A binder for this site on the gammaproteobacterial flagellar protein FliL had to satisfy two kinds of chemistry at once. Nonpolar side chains, which favor burial, lay among arginines and asparagines, which are costly to take out of water without a polar partner.

Target sequence: MRFAAINLLLALSLMLAPAGTPPAQASSDVFYIPLQPAFVTNYGGPGRLKYVKVDMTVMVEGARAATAVEQQMPLIRNTIVLNLARQNENNVVTASGQERIRQQMLQVLQEAMEREVGQPVIREVLFTNFIFQN

Starting minibinder, 72 residues: MEEKRKKAIKYLREAAEELAELYKNGEISAEQALSTLALVHLTYPRIYLGGPDEELTKEYEKIKEKLKEALQ

A model of the two together, with the target as the first chain:
């Protein structure tokens, strides 16, 4: 009896024989979208201007989400630049700080997209390069 | 196109407003606020407008002056 394997998954067995495609076609394709060019901006608050360069990629699910990212690129890049500008030196120069920036960046981007297009859209933020000069 | 330009102007204005708030909260310096606004402005012609845009530049100068007032 494998009826639960279709859409109900009540059996929830590892015997996930493909019974069809209905729910699976609603999601699936993952898109990694590089945000080019890299982000160069100031950080560190009062005092001497210091520079950070960040290469970023965002991950989304579905072609509609990928299109939304392309259409909202000015909002996305603006949000990133402003979030980087507010970071203190400790967040920029340490690995744990950079991970906090990445998590915060995901949150602020999701909030911006929710406001603009009604959905968070972005599932993950990746820093593919993170260079700072102090 | 006009809609892309309007959107770029909108986000540039919003960026200036947020930069003014960050300054008032002590999170950034006045120099950092102005430098960041300039970087945001330089990005929009490349991404959305395909080159220099006279109207965007005109609005940027107005927005920059308003930001300068908020920084004083």
């Amino acid at each position: 009896m494998r009826f639960a394997a279709i859409n109900l998954l009540l059996a929830l067995s590892l015997m996930l024989a493909p019974a069809g495609t209905p729910p699976a076609q609603a999601s699936s394709d993952v898109f990694y979208i590089p945000l080019q060019p890299a982000f160069v901006t100031n950080y560190g608050g009062p005092g001497r201007l210091k520079y950070v360069k960040v290469d970023m990629t965002v991950m989304v699910e579905g072609a509609r989400a990928a299109t939304a990212v392309e259409q909202q690129m000015p909002l996305i890049r603006n949000t990133i630049v402003l979030n980087l500008a507010r970071q203190n030196e400790n967040n920029v120069v340490t690995a744990s700080g950079q991970e906090r920036i990445r998590q915060q960046m995901l949150q602020v981007l999701q909030e911006a997209m929710e406001r603009e297009v009604g959905q968070p859209v972005i599932r993950e933020v990746l820093f593919t390069n993170f260079i700072f000069q102090n | 196109m006009e809609e892309k330009r309007k959107k770029a102007i909108k986000y540039l204005r919003e960026a200036a407003e947020e930069l003014a708030e960050l300054y008032k909260n002590g999170e950034i310096s006045a120099e950092q606020a102005l430098s960041t606004l300039a970087l945001v402005h330089l990005t929009y012609p490349r991404i959305y407008l395909g080159g220099p845009d006279e109207e965007l530049t005109k609005e940027y100068e107005k927005i920059k002056e308003k930001l300068k007032e908020a920084l004083q």

Nothing here was measured in an experiment: both the structures and the effects on binding were computed. The binder met FliL mainly through its first two helices and the loop between them. Each round changed the parent sequence, meaning the best design up to that point.

Round 1 made Thr43→Asp in helix 2, and the complex was predicted to be tighter. Threonine had only grazed the target's Arg77, whereas aspartate lay against it and formed a salt bridge. Pairing those charges probably explained the gain, and Asp43 was carried forward.

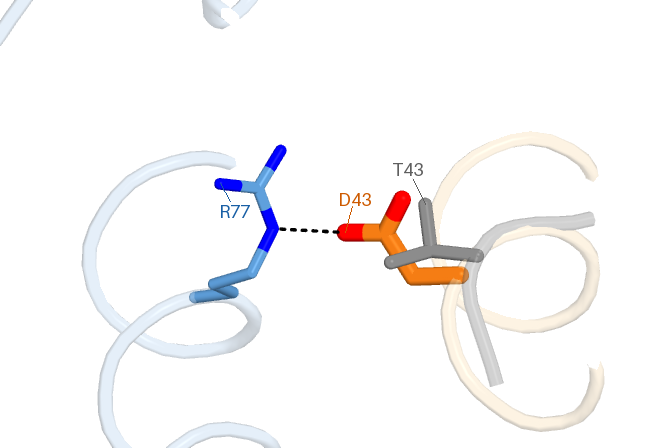
Thr43→Asp beside target Arg77, with the old side chain gray, the new one orange and the target blue. Here and below, any dashes link polar atoms that lie close in one sampled model; a bond that most other predictions lack is treated as absent in the text.

With Ile47→Thr in round 2, the binder's modelled grip was about the same. The smaller, more polar residue on helix 2 still rested on the target's Arg77 and also met Pro37, suggesting that isoleucine was not essential. The parent sequence stood.

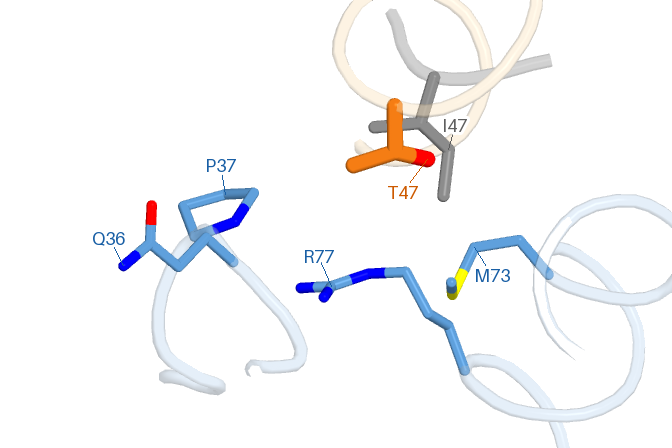
Ile47→Thr with target Gln36, Pro37, Met73 and Arg77.

Round 3 paired Ile28→Val in the loop with Gln32→Ala in helix 2, and predicted binding stayed level. Valine made firmer contact with the target's Ala85. Alanine gave up glutamine's hydrogen bond to the Ala85 backbone but bonded to target Asn42 through its own backbone, while binder Glu27 lost its salt bridge to Arg86. Gains and losses may have cancelled, and neither change was kept.

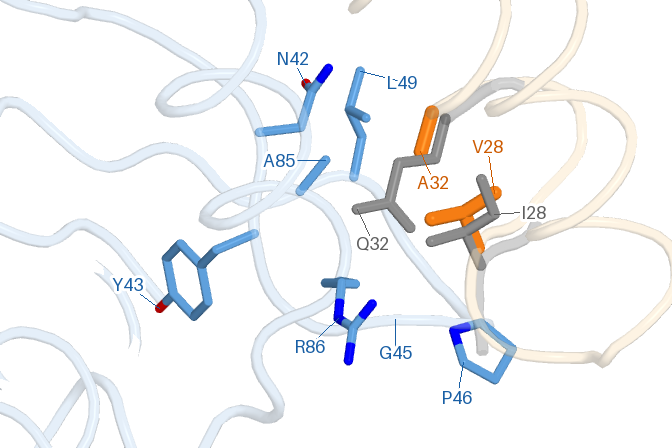
Ile28→Val and Gln32→Ala near target Asn42, Ala85 and Arg86.

Round 4 combined Leu22→Ala and Asp43→Ser, giving a looser predicted complex. On helix 1, alanine hardly reached the target's Arg86, where leucine had rested, and serine lost the salt bridge to Arg77. Either loss could have been responsible, and both changes were dropped.

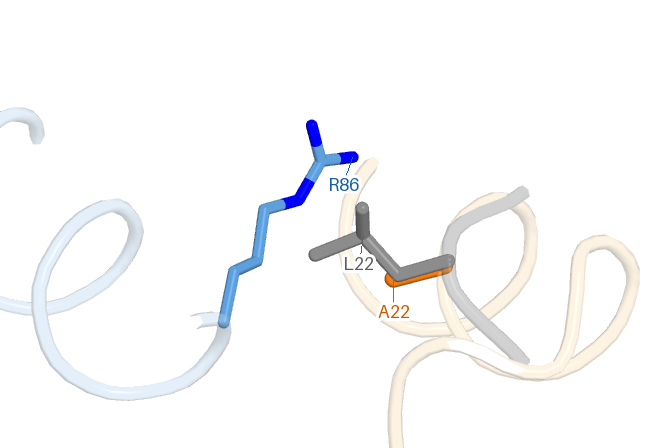
Leu22→Ala beside target Arg86.

With Glu14→Asp and Leu19→Gln on helix 1 in round 5, the computed grip was far worse. Glu14 had had no stable target contact, while Leu19 had leaned on the target's Leu82. A flexible amide may have suited that nonpolar spot poorly, but the discarded variant could not be placed reliably, leaving the cause open.

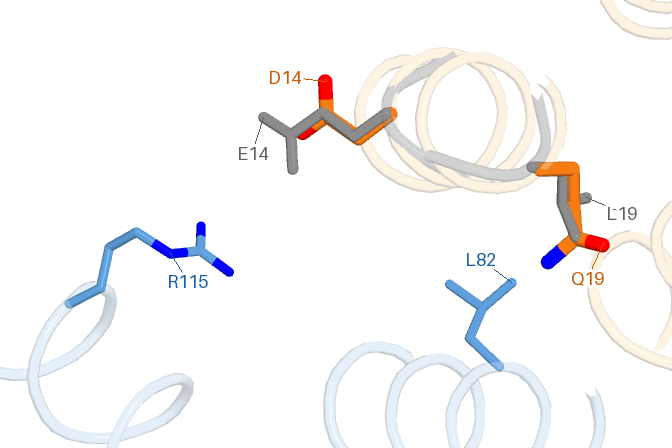
Glu14→Asp and Leu19→Gln laid onto the earlier design's pose, with target Leu82 and Arg115.

Round 6 put Tyr11→Lys on helix 1, and predicted binding fell sharply. Tyrosine had covered the target's Leu75 and hydrogen-bonded to Glu116; with lysine, no trustworthy bound arrangement emerged. A thin, charged chain was probably a poor substitute for the broad ring, so Tyr11 stayed.

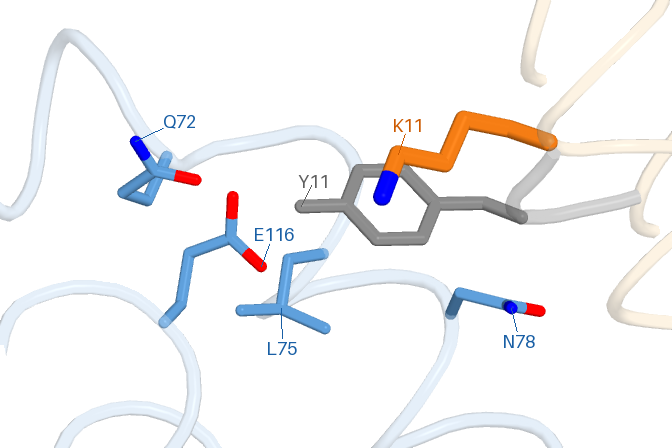
Tyr11→Lys with target Gln72, Leu75, Asn78 and Glu116.

Round 7 tried Leu19→His, and the modelled complex bound more tightly. Histidine sat against the target's Leu82 just as leucine had. Elsewhere, binder Leu22 gained contact with Leu82 and binder Ser35 with Leu49, though Tyr11 lost its hydrogen bond to Glu116. The benefit may have come from the binder settling differently, and His19 joined the parent sequence.

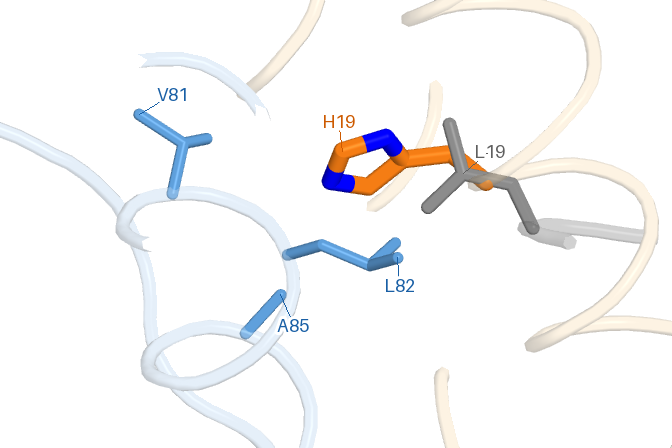
Leu19→His with target Val81, Leu82 and Ala85.

With Lys7→Arg on helix 1 in round 8, the expected grip was about the same. Lysine had made no lasting contact in the parent sequence. Arginine hydrogen-bonded to the backbone of target Gln71, and binder Arg46 met Pro37. The new bond perhaps only replaced one to water, and the change was not kept.

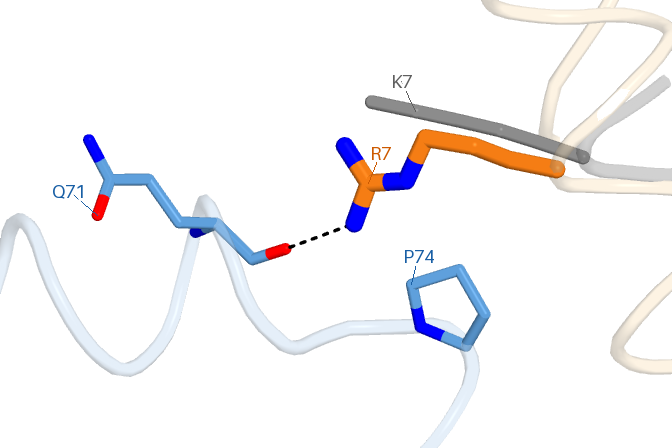
Lys7→Arg with target Gln71 and Pro74.

Round 9 introduced Ala15→Leu on helix 1 and Leu39→Met on helix 2, and computed binding dropped steeply. Where alanine had just brushed the target's Asn78, leucine pressed on Asn78 and Val81. Methionine kept the existing contacts with target Thr41 and Tyr51. These contacts did not explain the loss, though crowding at position 15 was possible. Both changes were set aside.

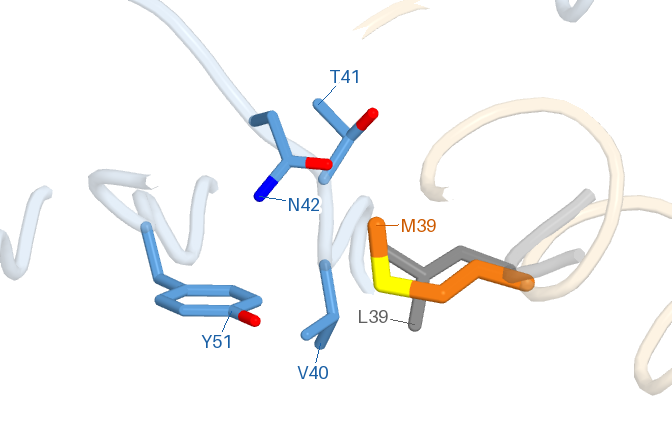
Leu39→Met with target Val40, Thr41, Asn42 and Tyr51.

Round 10 joined Ala15→Leu with Glu27→Val in the loop, and the predicted complex was much looser. Leu15 touched the target's Asn78, Val81 and Leu82. Valine lay against target Arg86 but could not pair with its charge, and binder Asp43 also lost its bridge to Arg77. Extra nonpolar contact apparently did not compensate, although Leu15 might itself have been harmful. Neither change was retained.

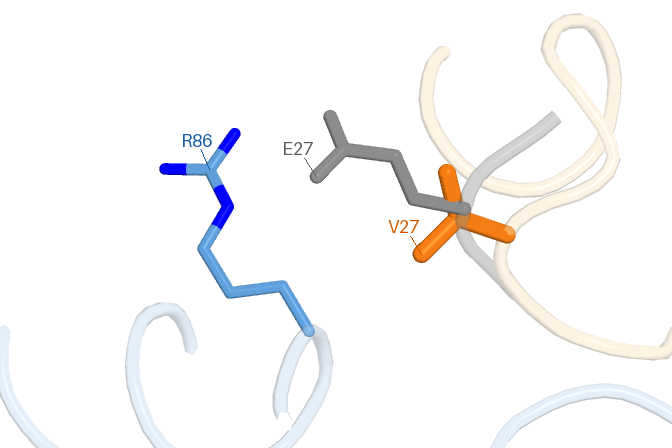
Glu27→Val beside target Arg86.

With Tyr11→Arg and His19→Val in round 11, the modelled grip was far worse. Arginine traded tyrosine's contact with target Pro74 for Leu75, hydrogen bonds to Gln72 and Asn78, and a salt bridge to Glu116. Valine scarcely reached target Leu82, and binder Leu22 lost contact there too. The new polar bonds seemingly could not replace the lost packing, and the parent sequence was unchanged.

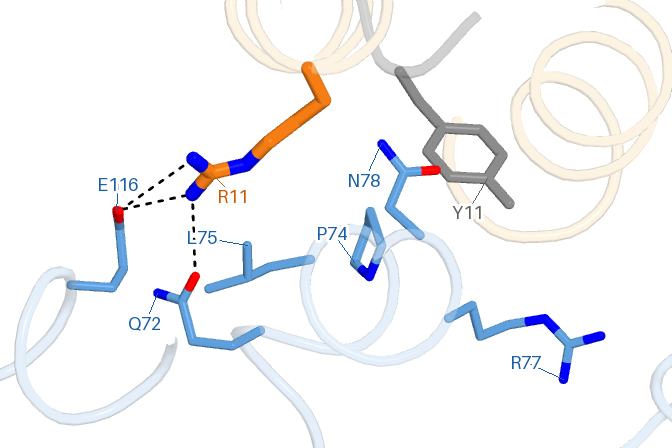
Tyr11→Arg near target Gln72, Pro74, Leu75, Asn78 and Glu116.

Round 12 placed Ser35→Asn and Tyr44→Phe on helix 2, and predicted binding rose. Asparagine kept serine's contacts with the target's Asn42 and Leu49 and added a hydrogen bond to Tyr51. Tyrosine had rested on target Pro74, while phenylalanine also reached Pro37, Met73 and Arg77, perhaps because a ring without a hydroxyl is easier to bury. Both were carried forward, their separate contributions unknown.

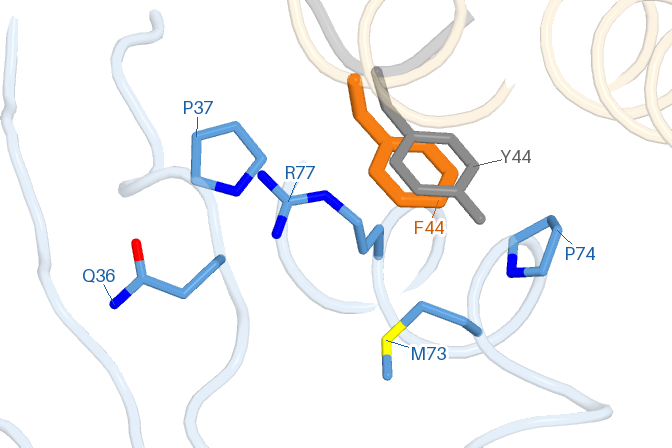
Tyr44→Phe near target Pro37, Met73, Pro74 and Arg77.

Round 13 tested Leu22→Phe with Leu39→Ile, and the computed complex bound far less tightly. Position 22 shifted from the target's Leu82 to Arg86, and isoleucine kept Thr41 but lost Tyr51. Binder Phe44 lost Met73 and Arg77, while binder Arg46 came near the like-charged Arg77. The altered shapes may have disturbed the whole fit, and both were rejected.

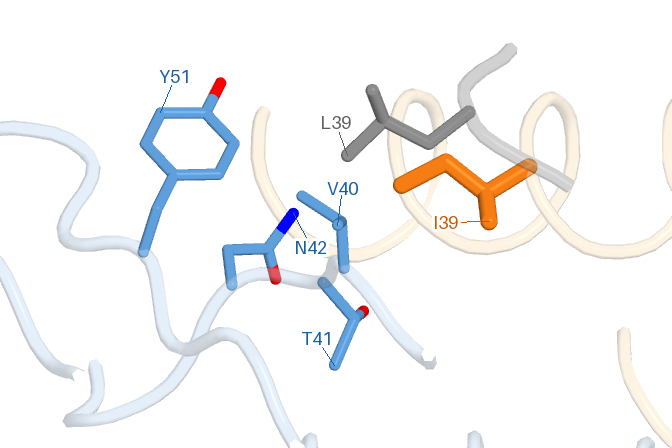
Leu39→Ile with target Val40, Thr41, Asn42 and Tyr51.

With Glu27→Tyr in round 14, the predicted grip was much worse. Glutamate had formed a salt bridge with the target's Arg86, which a neutral ring cannot do. That was a plausible cause, though the variant's position on FliL was too uncertain to inspect. Glu27 stayed.

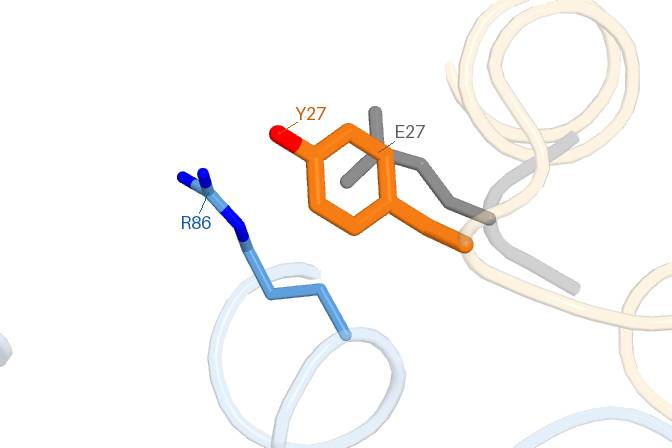
Glu27→Tyr beside target Arg86.

With Gln32→Asn in round 15, modelled binding fell heavily. The shorter amide still met the target's Asn42 but lost Tyr43 and the hydrogen bond to Ala85, and binder Phe44 slipped off Met73 and Arg77. Length alone seemed an incomplete explanation, since alanine had been tolerated alongside Ile28→Val in an earlier parent sequence. Gln32 was retained.

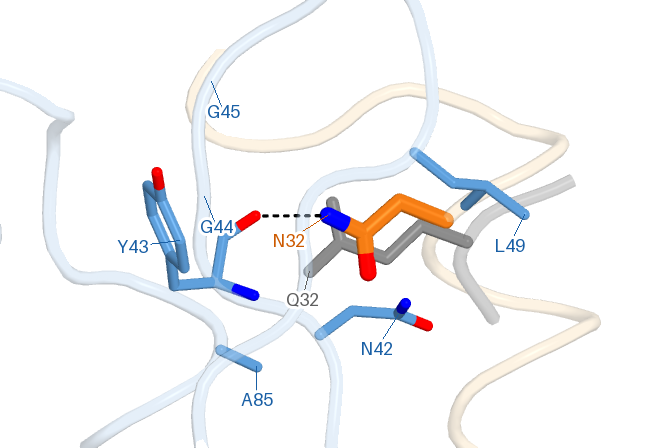
Gln32→Asn near target Asn42, Tyr43 and Ala85.

Round 16 made Leu22→Phe alone, and the complex was predicted to be far weaker. Leucine had nestled against the target's Leu82, whereas the variant had no dependable placement. The rigid ring was probably too bulky, which could also have accounted for round 13. Leu22 stayed.

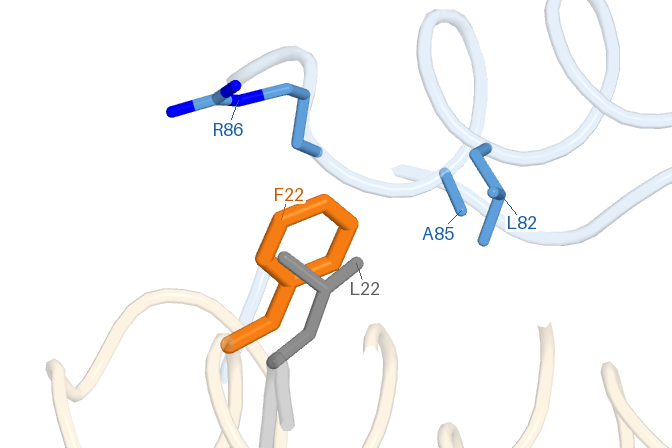
Leu22→Phe with target Leu82, Ala85 and Arg86.

The best design came from round 12 and carried Leu19→His, Ser35→Asn, Thr43→Asp and Tyr44→Phe. It was predicted to bind far better than the start, with a confidently modelled interface.

Final sequence: MEEKRKKAIKYLREAAEEHAELYKNGEISAEQALNTLALVHLDFPRIYLGGPDEELTKEYEKIKEKLKEALQ

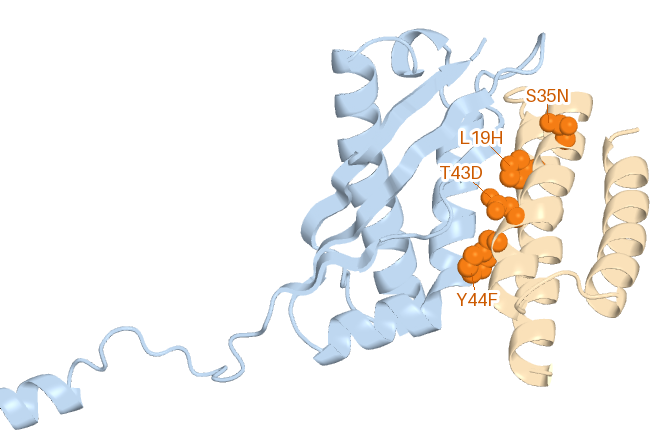
The final complex, with FliL pale blue, the binder pale orange and the changed side chains as orange spheres.

The predictions favored acidic residues near FliL's arginines: Glu27 for Arg86, and Asp43, which bridged to Arg77 when introduced, although that bridge was not among the final contacts. They favored aromatic rings at binder positions 11 and 44 around the target's Pro74, and His19 with a medium-sized Leu22 over its Leu82. Along the target's strands, the preferred design used Gln32 to span Asn42 and the Ala85 backbone, Asn35 to hydrogen-bond with Asn42 and Tyr51, and Leu39 to cover Thr41 and Tyr51.

Binder positions 7 and 47 tolerated the changes tried. The clearest things to avoid were lysine at 11, phenylalanine at 22, tyrosine in place of the acid at 27 and asparagine at 32, while leucine at 15 was suspect but never tested alone. Added contacts did not reliably improve predicted binding, and matching the site's shape and charge appeared to matter more.